# Designing a nanobody against a tail fiber assembly protein

The target is a tail fiber assembly protein from Enterobacterales, possibly just one domain of it. The binder is a 121-residue nanobody.

Target sequence: YGYGECVMFYSTEIGFTVGRMSDSQVEITDDYWSELVIGQAGGKGIIANESGFPELSDPAPLTHDQQVAIANQKKAELLAAATFAISPLQYAVTAGIATDEEAARLTSWEDYRVAVMRTDTSTAPDIEWPTRPV

Starting nanobody: QVQLVESGGGLVQAGGSLRLSCAASGYTDSILLVGWFRQAPGKEREGVAAMNLLNGKLLYADSVKGRFTISRDKGKNTVYLQMDSLKPEDTATYYCAANVPTPSGGQEWHWGQGTQVTVSS

A model of the two together, with the target as the first chain:
Amino acid sequence: YGYGECVMFYSTEIGFTVGRMSDSQVEITDDYWSELVIGQAGGKGIIANESGFPELSDPAPLTHDQQVAIANQKKAELLAAATFAISPLQYAVTAGIATDEEAARLTSWEDYRVAVMRTDTSTAPDIEWPTRPV
Amino acid sequence: QVQLVESGGGLVQAGGSLRLSCAASGYTDSILLVGWFRQAPGKEREGVAAMNLLNGKLLYADSVKGRFTISRDKGKNTVYLQMDSLKPEDTATYYCAANVPTPSGGQEWHWGQGTQVTVSS
Repeated sequence: YGYGECVMFYSTEIGFTVGRMSDSQVEITDDYWSELVIGQAGGKGIIANESGFPELSDPAPLTHDQQVAIANQKKAELLAAATFAISPLQYAVTAGIATDEEAARLTSWEDYRVAVMRTDTSTAPDIEWPTRPV
Repeated sequence: QVQLVESGGGLVQAGGSLRLSCAASGYTDSILLVGWFRQAPGKEREGVAAMNLLNGKLLYADSVKGRFTISRDKGKNTVYLQMDSLKPEDTATYYCAANVPTPSGGQEWHWGQGTQVTVSS
């Protein structure tokens, strides 16, 4: 129906906007914009070509910061799981009631927790996580 | 902010029909595009039908053209998906979604929680 200019504006810095917000934005039609954002909602990425014009691509790769954030969350979860496993074993050893098997398990979980603590997540996604004890 | 609530999902035999509803509330005047997506287990989410509110055009996935119809009741802020001639491959969780501008000048998708549609042979 009643439409003046049926366009959207795009730049990699701002994304899509209804009005022009920067001279660096390129103009695209509303129809093409809708195709792009529907594809993005379905898991596709959007990459600017050499002229700055947006195109659909395979699923967007995570940014390095996003990869680091995901790795830090995993690290925190692994540390919490190790602490949960260690707590009862530590008491058994300290109180002198641990079996040999329990003492060995404590050592394995303690070594694992230190290895997880020392894991450098700034190298995401190329991280070698320590092997979880049984 | 926009809130979306889907309803109307269920179990239906192949060849049957269902009508999904999406009640939109909040700052609905800012919606740029609204529509339906679906995701089956082990598959990527896909667009099913959408309404471009900037130009009034309707969009359909090729797999549903002629079988599904998107419509809107402006008075109720409700978007519908009429699904006819349903096939087992239409089995999925169906999501209502709306694209809105952000304060920073970009835009983002808002999603409902989804409604299950199961089509049996």

The site combines a target helix, running from Asp30 to Gly42, with neighboring strands and loops that carry Met8, Phe16, Val18 and Met21. The helix offers two acids, Asp30 and Asp31, followed by a largely hydrophobic face of Trp33, Val37, Ile38 and Ala41.

Every structure and outcome here is computed, and none comes from an experiment. At each step, a script changes nanobody residues in the template, meaning the best design so far, and the result is compared with that template. Numbering is sequential along each chain and follows no antibody scheme.

## Step 1: Asn55→Thr

Q: Asn55, in CDR2, hydrogen-bonds to the target's Asp31. What happens with a branched threonine there?

A: Predicted binding is reduced, so the template stays. Thr55 lies against the target's Asp30 and makes a backbone hydrogen bond with its Tyr3, but the Asp31 bond is gone. The nanobody's Asn52 switches hydrogen bonds, and its Leu54 leaves the target's Met8 and Asp30. In this setting, the rearrangement seems to cost more than it returns.

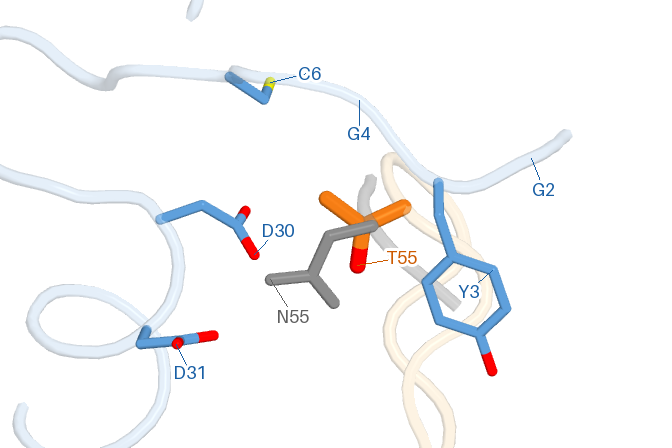
Asn55→Thr near the target's Tyr3, Asp30 and Asp31, with the old side chain gray, the new one orange and target residues blue. Throughout, dashed lines are the polar contacts of just the one model drawn; the text follows the consensus of the predictions, so the two can differ.

## Step 2: Leu32→Ala and Leu54→Val

Q: Leu32 in CDR1 touches the target's Val18 and Trp33, while Leu54 in CDR2 touches its Met8, Asp30 and Trp33. What if both shrink?

A: Predicted binding is sharply reduced, and the pair is dropped. No reliable pose emerges. Shortening two side chains around the target's Trp33 may leave gaps, though their effects cannot be separated.

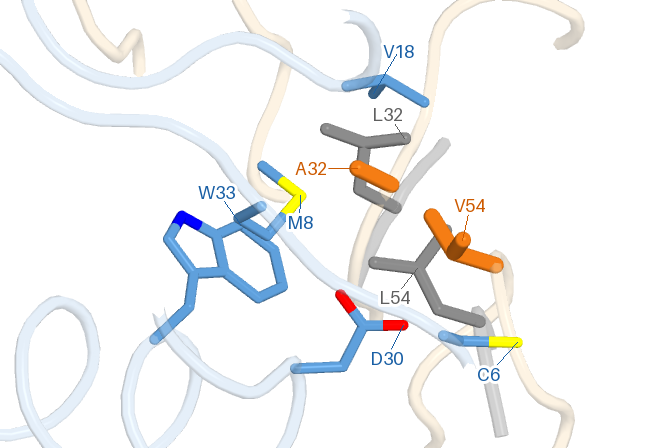
Leu32→Ala and Leu54→Val with the target's Met8, Val18, Asp30 and Trp33.

## Step 3: Gly105→Val and Gln107→Ile

Q: In CDR3, Gly105 grazes the target's Ile14, Phe16, Thr17 and Met21. Gln107 rests on the target's Phe16 and Trp33, hydrogen-bonding to the latter. How do two branched hydrophobic residues fare?

A: They reduce predicted binding and are not kept. The model cannot place this nanobody with confidence, so there are no contacts to explain the result.

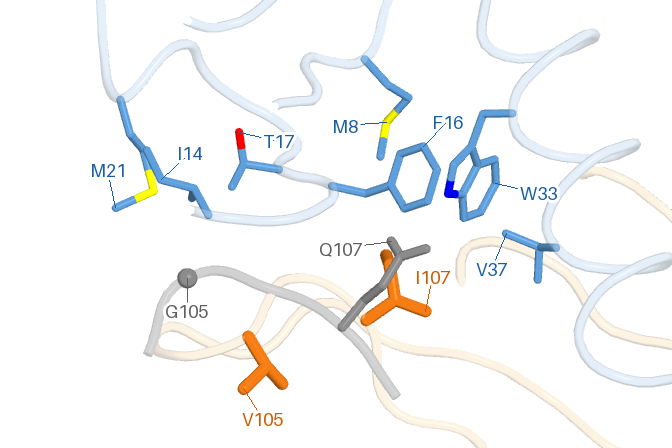
Gly105→Val and Gln107→Ile near the target's Phe16, Met21 and Trp33.

## Step 4: Leu32→Ser and Leu54→Tyr

Q: These two leucines flank the target's Trp33. What if one becomes small and polar, and the other aromatic?

A: Predicted binding is reduced, and both leucines stay. The pose is uncertain. Serine may cover the target's Val18 and Trp33 poorly, or tyrosine may fit badly near its Met8.

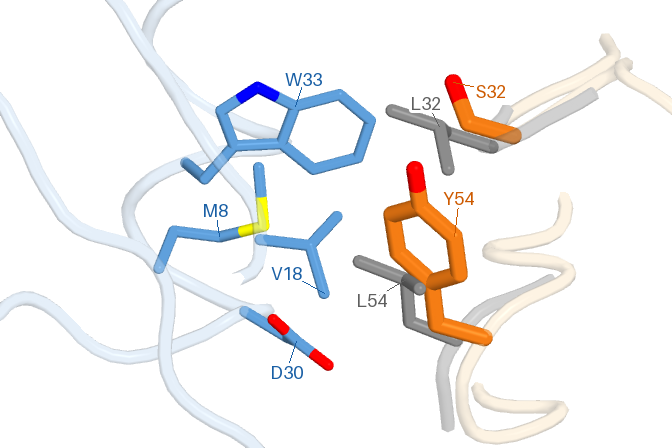
Leu32→Ser and Leu54→Tyr with the target's Met8, Val18, Asp30 and Trp33.

## Step 5: Leu33→Tyr and Gly106→Arg

Q: Leu33 in CDR1 sits against Trp33, Ser34 and Ile38 on the target helix. Gly106 in CDR3 only brushes the target's Ile14, Phe16 and Thr17. What does enlarging both do?

A: Predicted binding is greatly reduced, and the template stands. There is no trustworthy pose to inspect. Tyrosine could crowd the helix, but the arginine may also contribute.

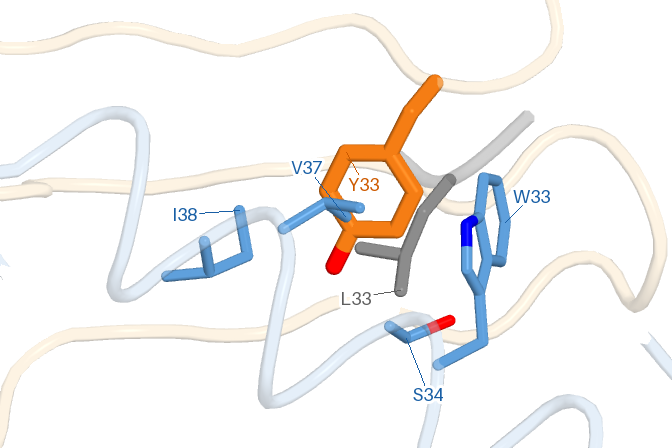
Leu33→Tyr beside the target's Trp33, Ser34, Val37 and Ile38.

## Step 6: Lys57→His and Gln107→Trp

Q: Lys57 in CDR2 forms a salt bridge with the target's Asp31, and Gln107 contacts the target's Phe16 and Trp33. What happens when both become rings?

A: The pair is discarded, with predicted binding reduced and the pose unresolved. Histidine is mostly uncharged at neutral pH and tryptophan needs much more room than glutamine, so either could be responsible.

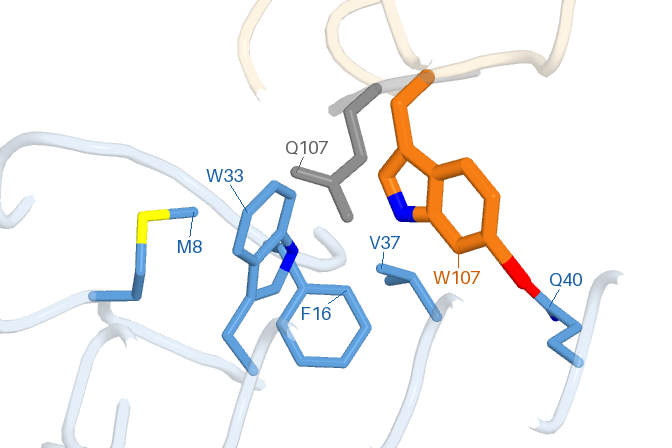
Gln107→Trp near the target's Phe16, Trp33 and Val37.

## Step 7: Leu54→Arg

Q: Leu54 lies against the target's Met8, Asp30 and Trp33. How does a long, positively charged side chain do here?

A: Predicted binding is improved, and Arg54 enters the template. It gives up Trp33 but keeps Met8 and Asp30, adding a salt bridge to Asp30 and a hydrogen bond to the backbone of the target's Val7. Arginine probably suits this mixed surface because its hydrocarbon stem can pack while its tip serves two polar partners.

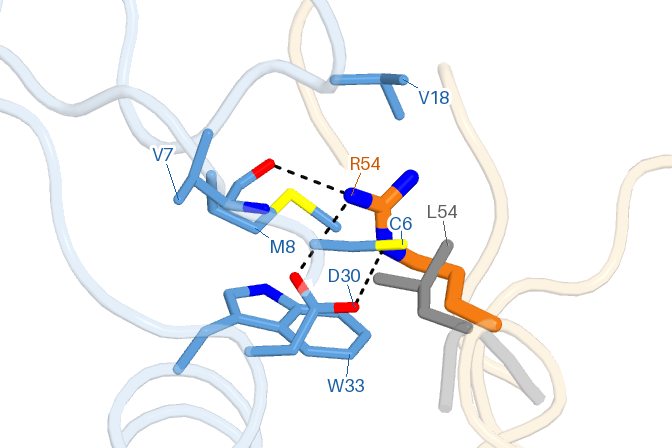
Leu54→Arg among the target's Val7, Met8, Asp30 and Trp33.

## Step 8: Pro101→Arg and Gln107→Thr

Q: Pro101 in CDR3 has no consistent target contact, while Gln107 touches the target's Phe16 and hydrogen-bonds to its Trp33. What follows from lengthening one and shortening the other?

A: Together they improve predicted binding, and both are carried forward. Arg101 reaches the target's Val18. Thr107 loses the Trp33 bond but stays against Phe16, making a backbone hydrogen bond with it. The nanobody's Asn99 also settles onto Trp33. CDR3 may now sit better along the target strand, though neither change can claim the credit alone.

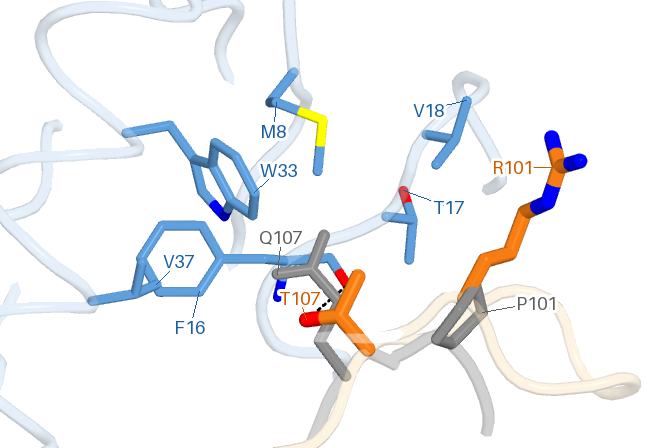
Pro101→Arg and Gln107→Thr with the target's Phe16, Val18 and Trp33.

## Step 9: Gly106→Trp

Q: Gly106 skims the target's Phe16 and Thr17. What does the largest side chain do in its place?

A: Predicted binding is essentially unchanged, so glycine stays. Trp106 makes only glancing contact with the target's Ile14, Phe16 and Thr17. There seems to be room here, but no pocket that rewards filling.

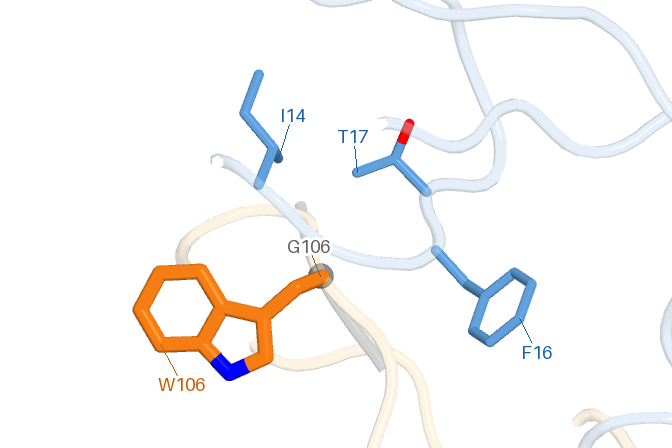
Gly106→Trp near the target's Ile14, Phe16 and Thr17.

## Step 10: Asn99→Ile and Gly105→Glu

Q: Asn99 in CDR3 rests on the target's Trp33, and Gly105 lightly touches its Phe16, Thr17, Val18 and Met21. How do a hydrophobic residue and an acid compare?

A: Predicted binding is reduced, and neither is kept. Ile99 touches the target's Trp33 and Val37, and Ala50 of the nanobody meets its Ile38. Glu105 lies on the target's Met21 and bonds backbone to backbone with Val18. However, the nanobody's Leu33 leaves Ile38, and its Trp109 loses a hydrogen bond to the Val37 backbone. The altered hold on the helix may outweigh the gains.

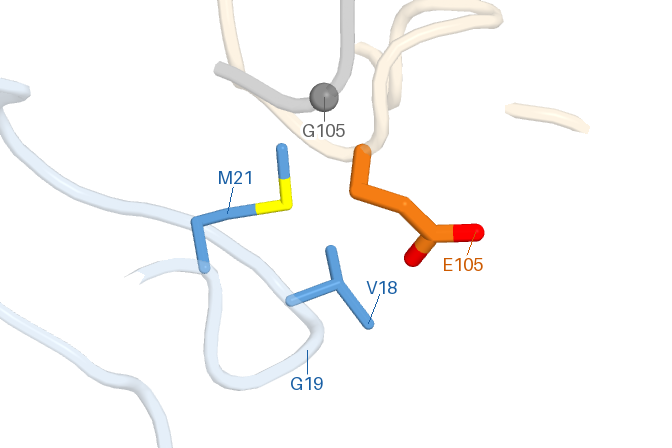
Gly105→Glu beside the target's Val18, Gly19 and Met21.

## Step 11: Arg54→Lys and Arg101→Gly

Q: Arg54 engages the target's Val7, Met8 and Asp30, while Arg101 covers its Val18. What if they become lysine and glycine?

A: This reduces predicted binding, so both arginines remain. Lys54 keeps the packing and the Asp30 salt bridge but misses the Val7 backbone, and Gly101 has no lasting contact. Either loss could account for the decline.

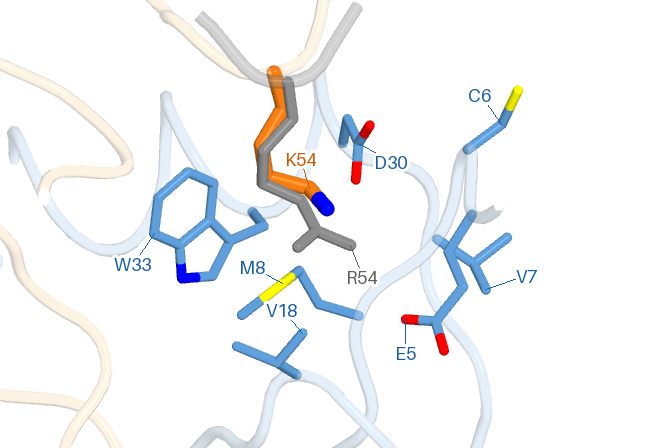
Arg54→Lys with the target's Val7, Met8 and Asp30.

## Step 12: Leu33→Phe

Q: Leu33 meets the target helix at Trp33, Ser34 and Ile38. What does a larger hydrophobic side chain do?

A: Predicted binding is heavily reduced, and leucine stays. Phe33 keeps those contacts and adds the target's Val37, but the nanobody's Trp109 loses its hydrogen bond to the Val37 backbone. The ring probably takes up too much room, which would also fit the tyrosine in step 5. Touching more residues does not guarantee a better fit.

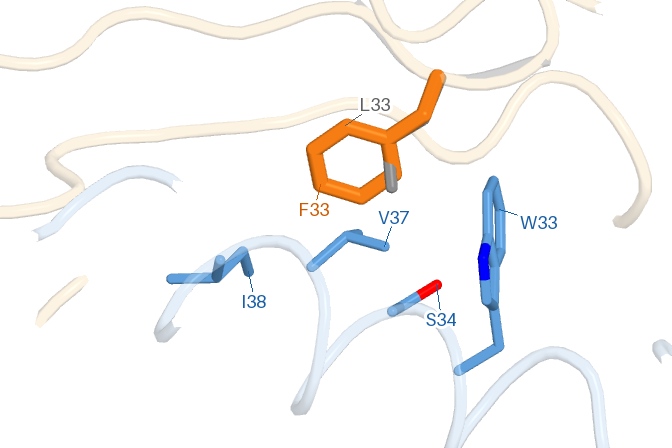
Leu33→Phe against the target's Trp33, Ser34, Val37 and Ile38.

## Step 13: Arg54→Lys and Gly105→Phe

Q: Arg54 bonds to the target's Val7 and Asp30, and Gly105 brushes the stretch from its Phe16 to Met21. How does lysine fare alongside a phenylalanine?

A: Predicted binding is reduced, leaving the template as it is. Phe105 makes the backbone bond with the target's Val18 and touches Met21, while the nanobody's Leu32 loses Val18. Lys54 keeps the salt bridge but again lacks the Val7 bond, hinting that charge alone is not enough.

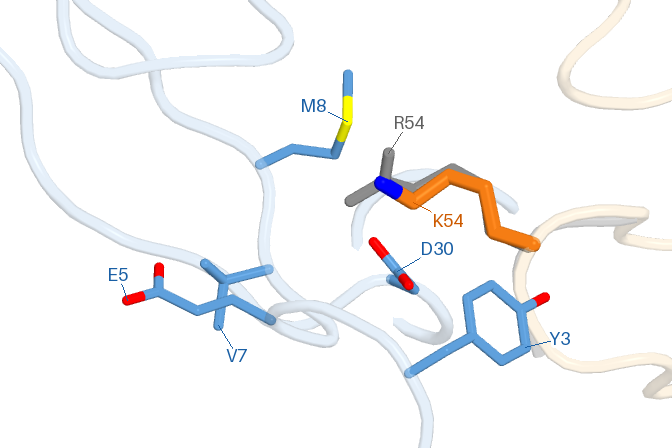
Arg54→Lys near the target's Val7, Met8 and Asp30, with the old binder laid onto the new pose.

## Step 14: Arg54→Asn and Gly105→Asp

Q: Arg54 spans the target's Val7, Met8 and Asp30, while Gly105 passes lightly over its Val18 and Met21. What about two short polar residues?

A: The result is a large reduction in predicted binding, and both are dropped. Asn54 merely touches Asp30, with no salt bridge. Asp105 hydrogen-bonds to the backbone of the target's Val18 and Gly19, but the nanobody's Leu32 loses Val18 and its Asn52 loses a bond to the target's Ser34. Lost reach and charge at 54 are a plausible cause, although the new acid may add to the damage.

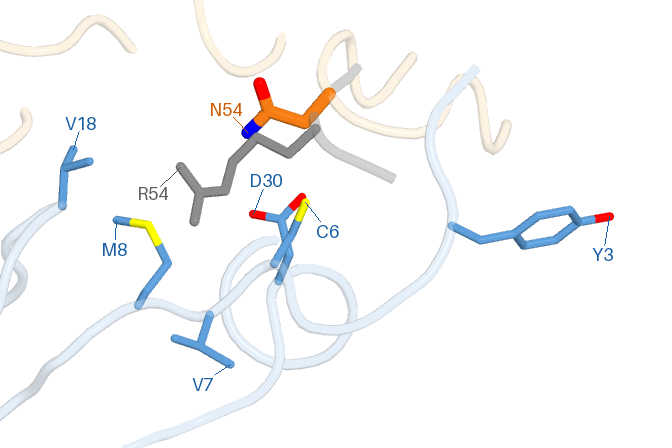
Arg54→Asn with the target's Val7, Met8 and Asp30.

## Step 15: Asn55→Thr and Gly105→Arg

Q: Asn55 hydrogen-bonds to the target's Asp31, and Gly105 grazes its Phe16, Thr17, Val18 and Met21. What do threonine and arginine do together?

A: Predicted binding is improved, and both join the template. Thr55 keeps the Asp31 bond and nestles against the target's Cys6 and Asp30. Arg105 makes the Val18 backbone bond and lies on Met21. The nanobody's Thr107 gains the target's Trp33 and its Trp109 gains Ile38, while Leu32 loses Val18 and Lys57 loses its salt bridge.

Threonine sits differently than in step 1, so its effect seems to depend on context. Glu, Phe and Asp at 105 made the same backbone bond in designs that fared worse, so that bond alone does not explain the gain.

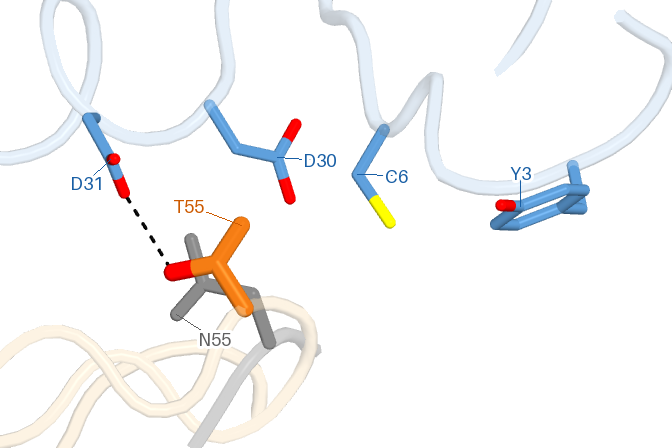
Asn55→Thr beside the target's Cys6, Asp30 and Asp31.

## Step 16: Thr102→Leu and Gly106→Arg

Q: Thr102 in CDR3 makes no regular target contact, and Gly106 just brushes the target's Phe16 and Thr17. What do larger side chains bring?

A: Predicted binding holds about level, and the template stays. Leu102 finds no steady partner, while Arg106 reaches the target's Ile14. Both positions appear peripheral.

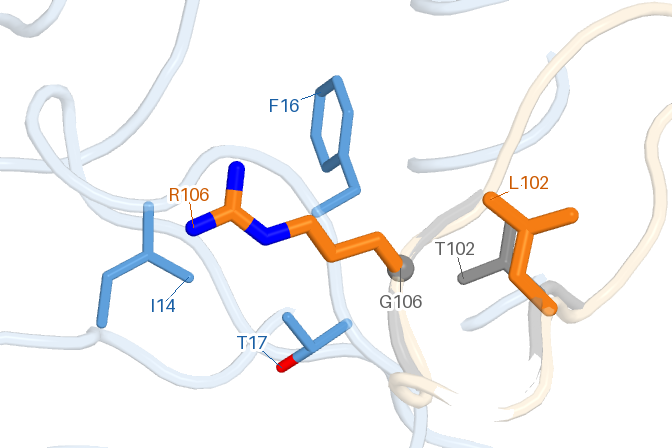
Thr102→Leu and Gly106→Arg near the target's Ile14, Phe16 and Thr17.

## Step 17: Asn52→Pro and Gly106→Phe

Q: Asn52 in CDR2 hydrogen-bonds to the target's Ser34 and Asp30 backbone, while Gly106 skims its Phe16 and Thr17. What happens with proline and phenylalanine?

A: Predicted binding is roughly unchanged, and neither is adopted. Pro52 loses both bonds and only grazes the target's Asp31 and Ser34, and the nanobody's Thr55 leaves Asp30. Phe106 rests on the target's Thr17 and Met21. Gains and losses may cancel, or neither may matter much.

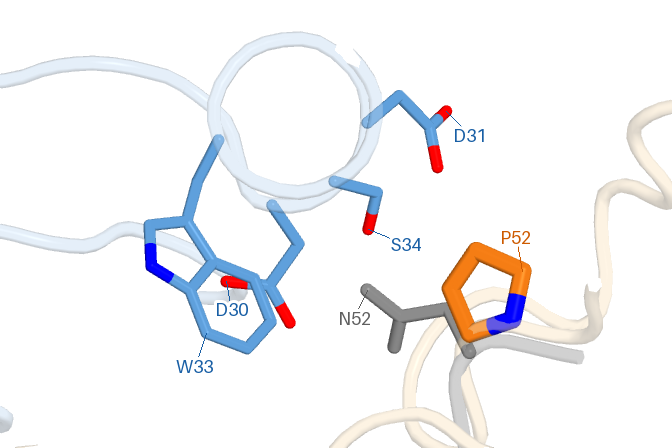
Asn52→Pro near the target's Asp30, Asp31 and Ser34.

## The resulting design

The best design comes from step 15 and carries Leu54→Arg, Asn55→Thr, Pro101→Arg, Gly105→Arg and Gln107→Thr. Its predicted binding is greatly improved over the start, and its interface is modelled with confidence.

Final nanobody: QVQLVESGGGLVQAGGSLRLSCAASGYTDSILLVGWFRQAPGKEREGVAAMNLRTGKLLYADSVKGRFTISRDKGKNTVYLQMDSLKPEDTATYYCAANVRTPSRGTEWHWGQGTQVTVSS

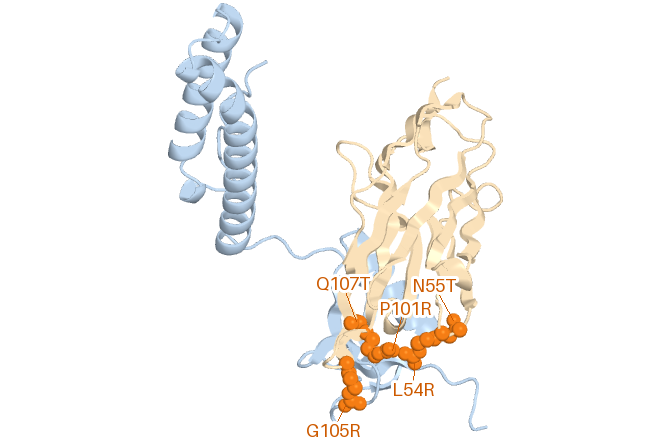
The whole final complex, with the target pale blue, the binder pale orange and side chains that differ from the start as orange spheres.

## What this target wants from a binder

Along the target helix, the predictions favor hydrophobic packing without crowding. The nanobody's Leu32 and Leu33 cover the target's Trp33, while its Phe37, Trp109 and Trp111 share Val37, Ile38 and Ala41. Aromatic rings at 33, and changes that cost Trp109 its backbone hydrogen bond, are best avoided. Smaller residues at 32 also fare poorly, though only in paired changes.

At the acidic end, the clearest predicted preference is arginine at 54, which reaches both the target's Asp30 and its Val7 backbone. Every design with a shorter replacement does worse. Position 55 suits a small polar residue that keeps a hydrogen bond to the target's Asp31.

In CDR3, the predictions favor Arg101 with Thr107, and Arg105 when paired with Thr55 in CDR2. These long arginines cover the target's Val18 and Met21, while compact Thr107 ends up against its Trp33. Designs with large hydrophobic residues at 107 or acids at 105 fare worse, again in pairs, and extra bulk at 102 or 106 brings no predicted gain.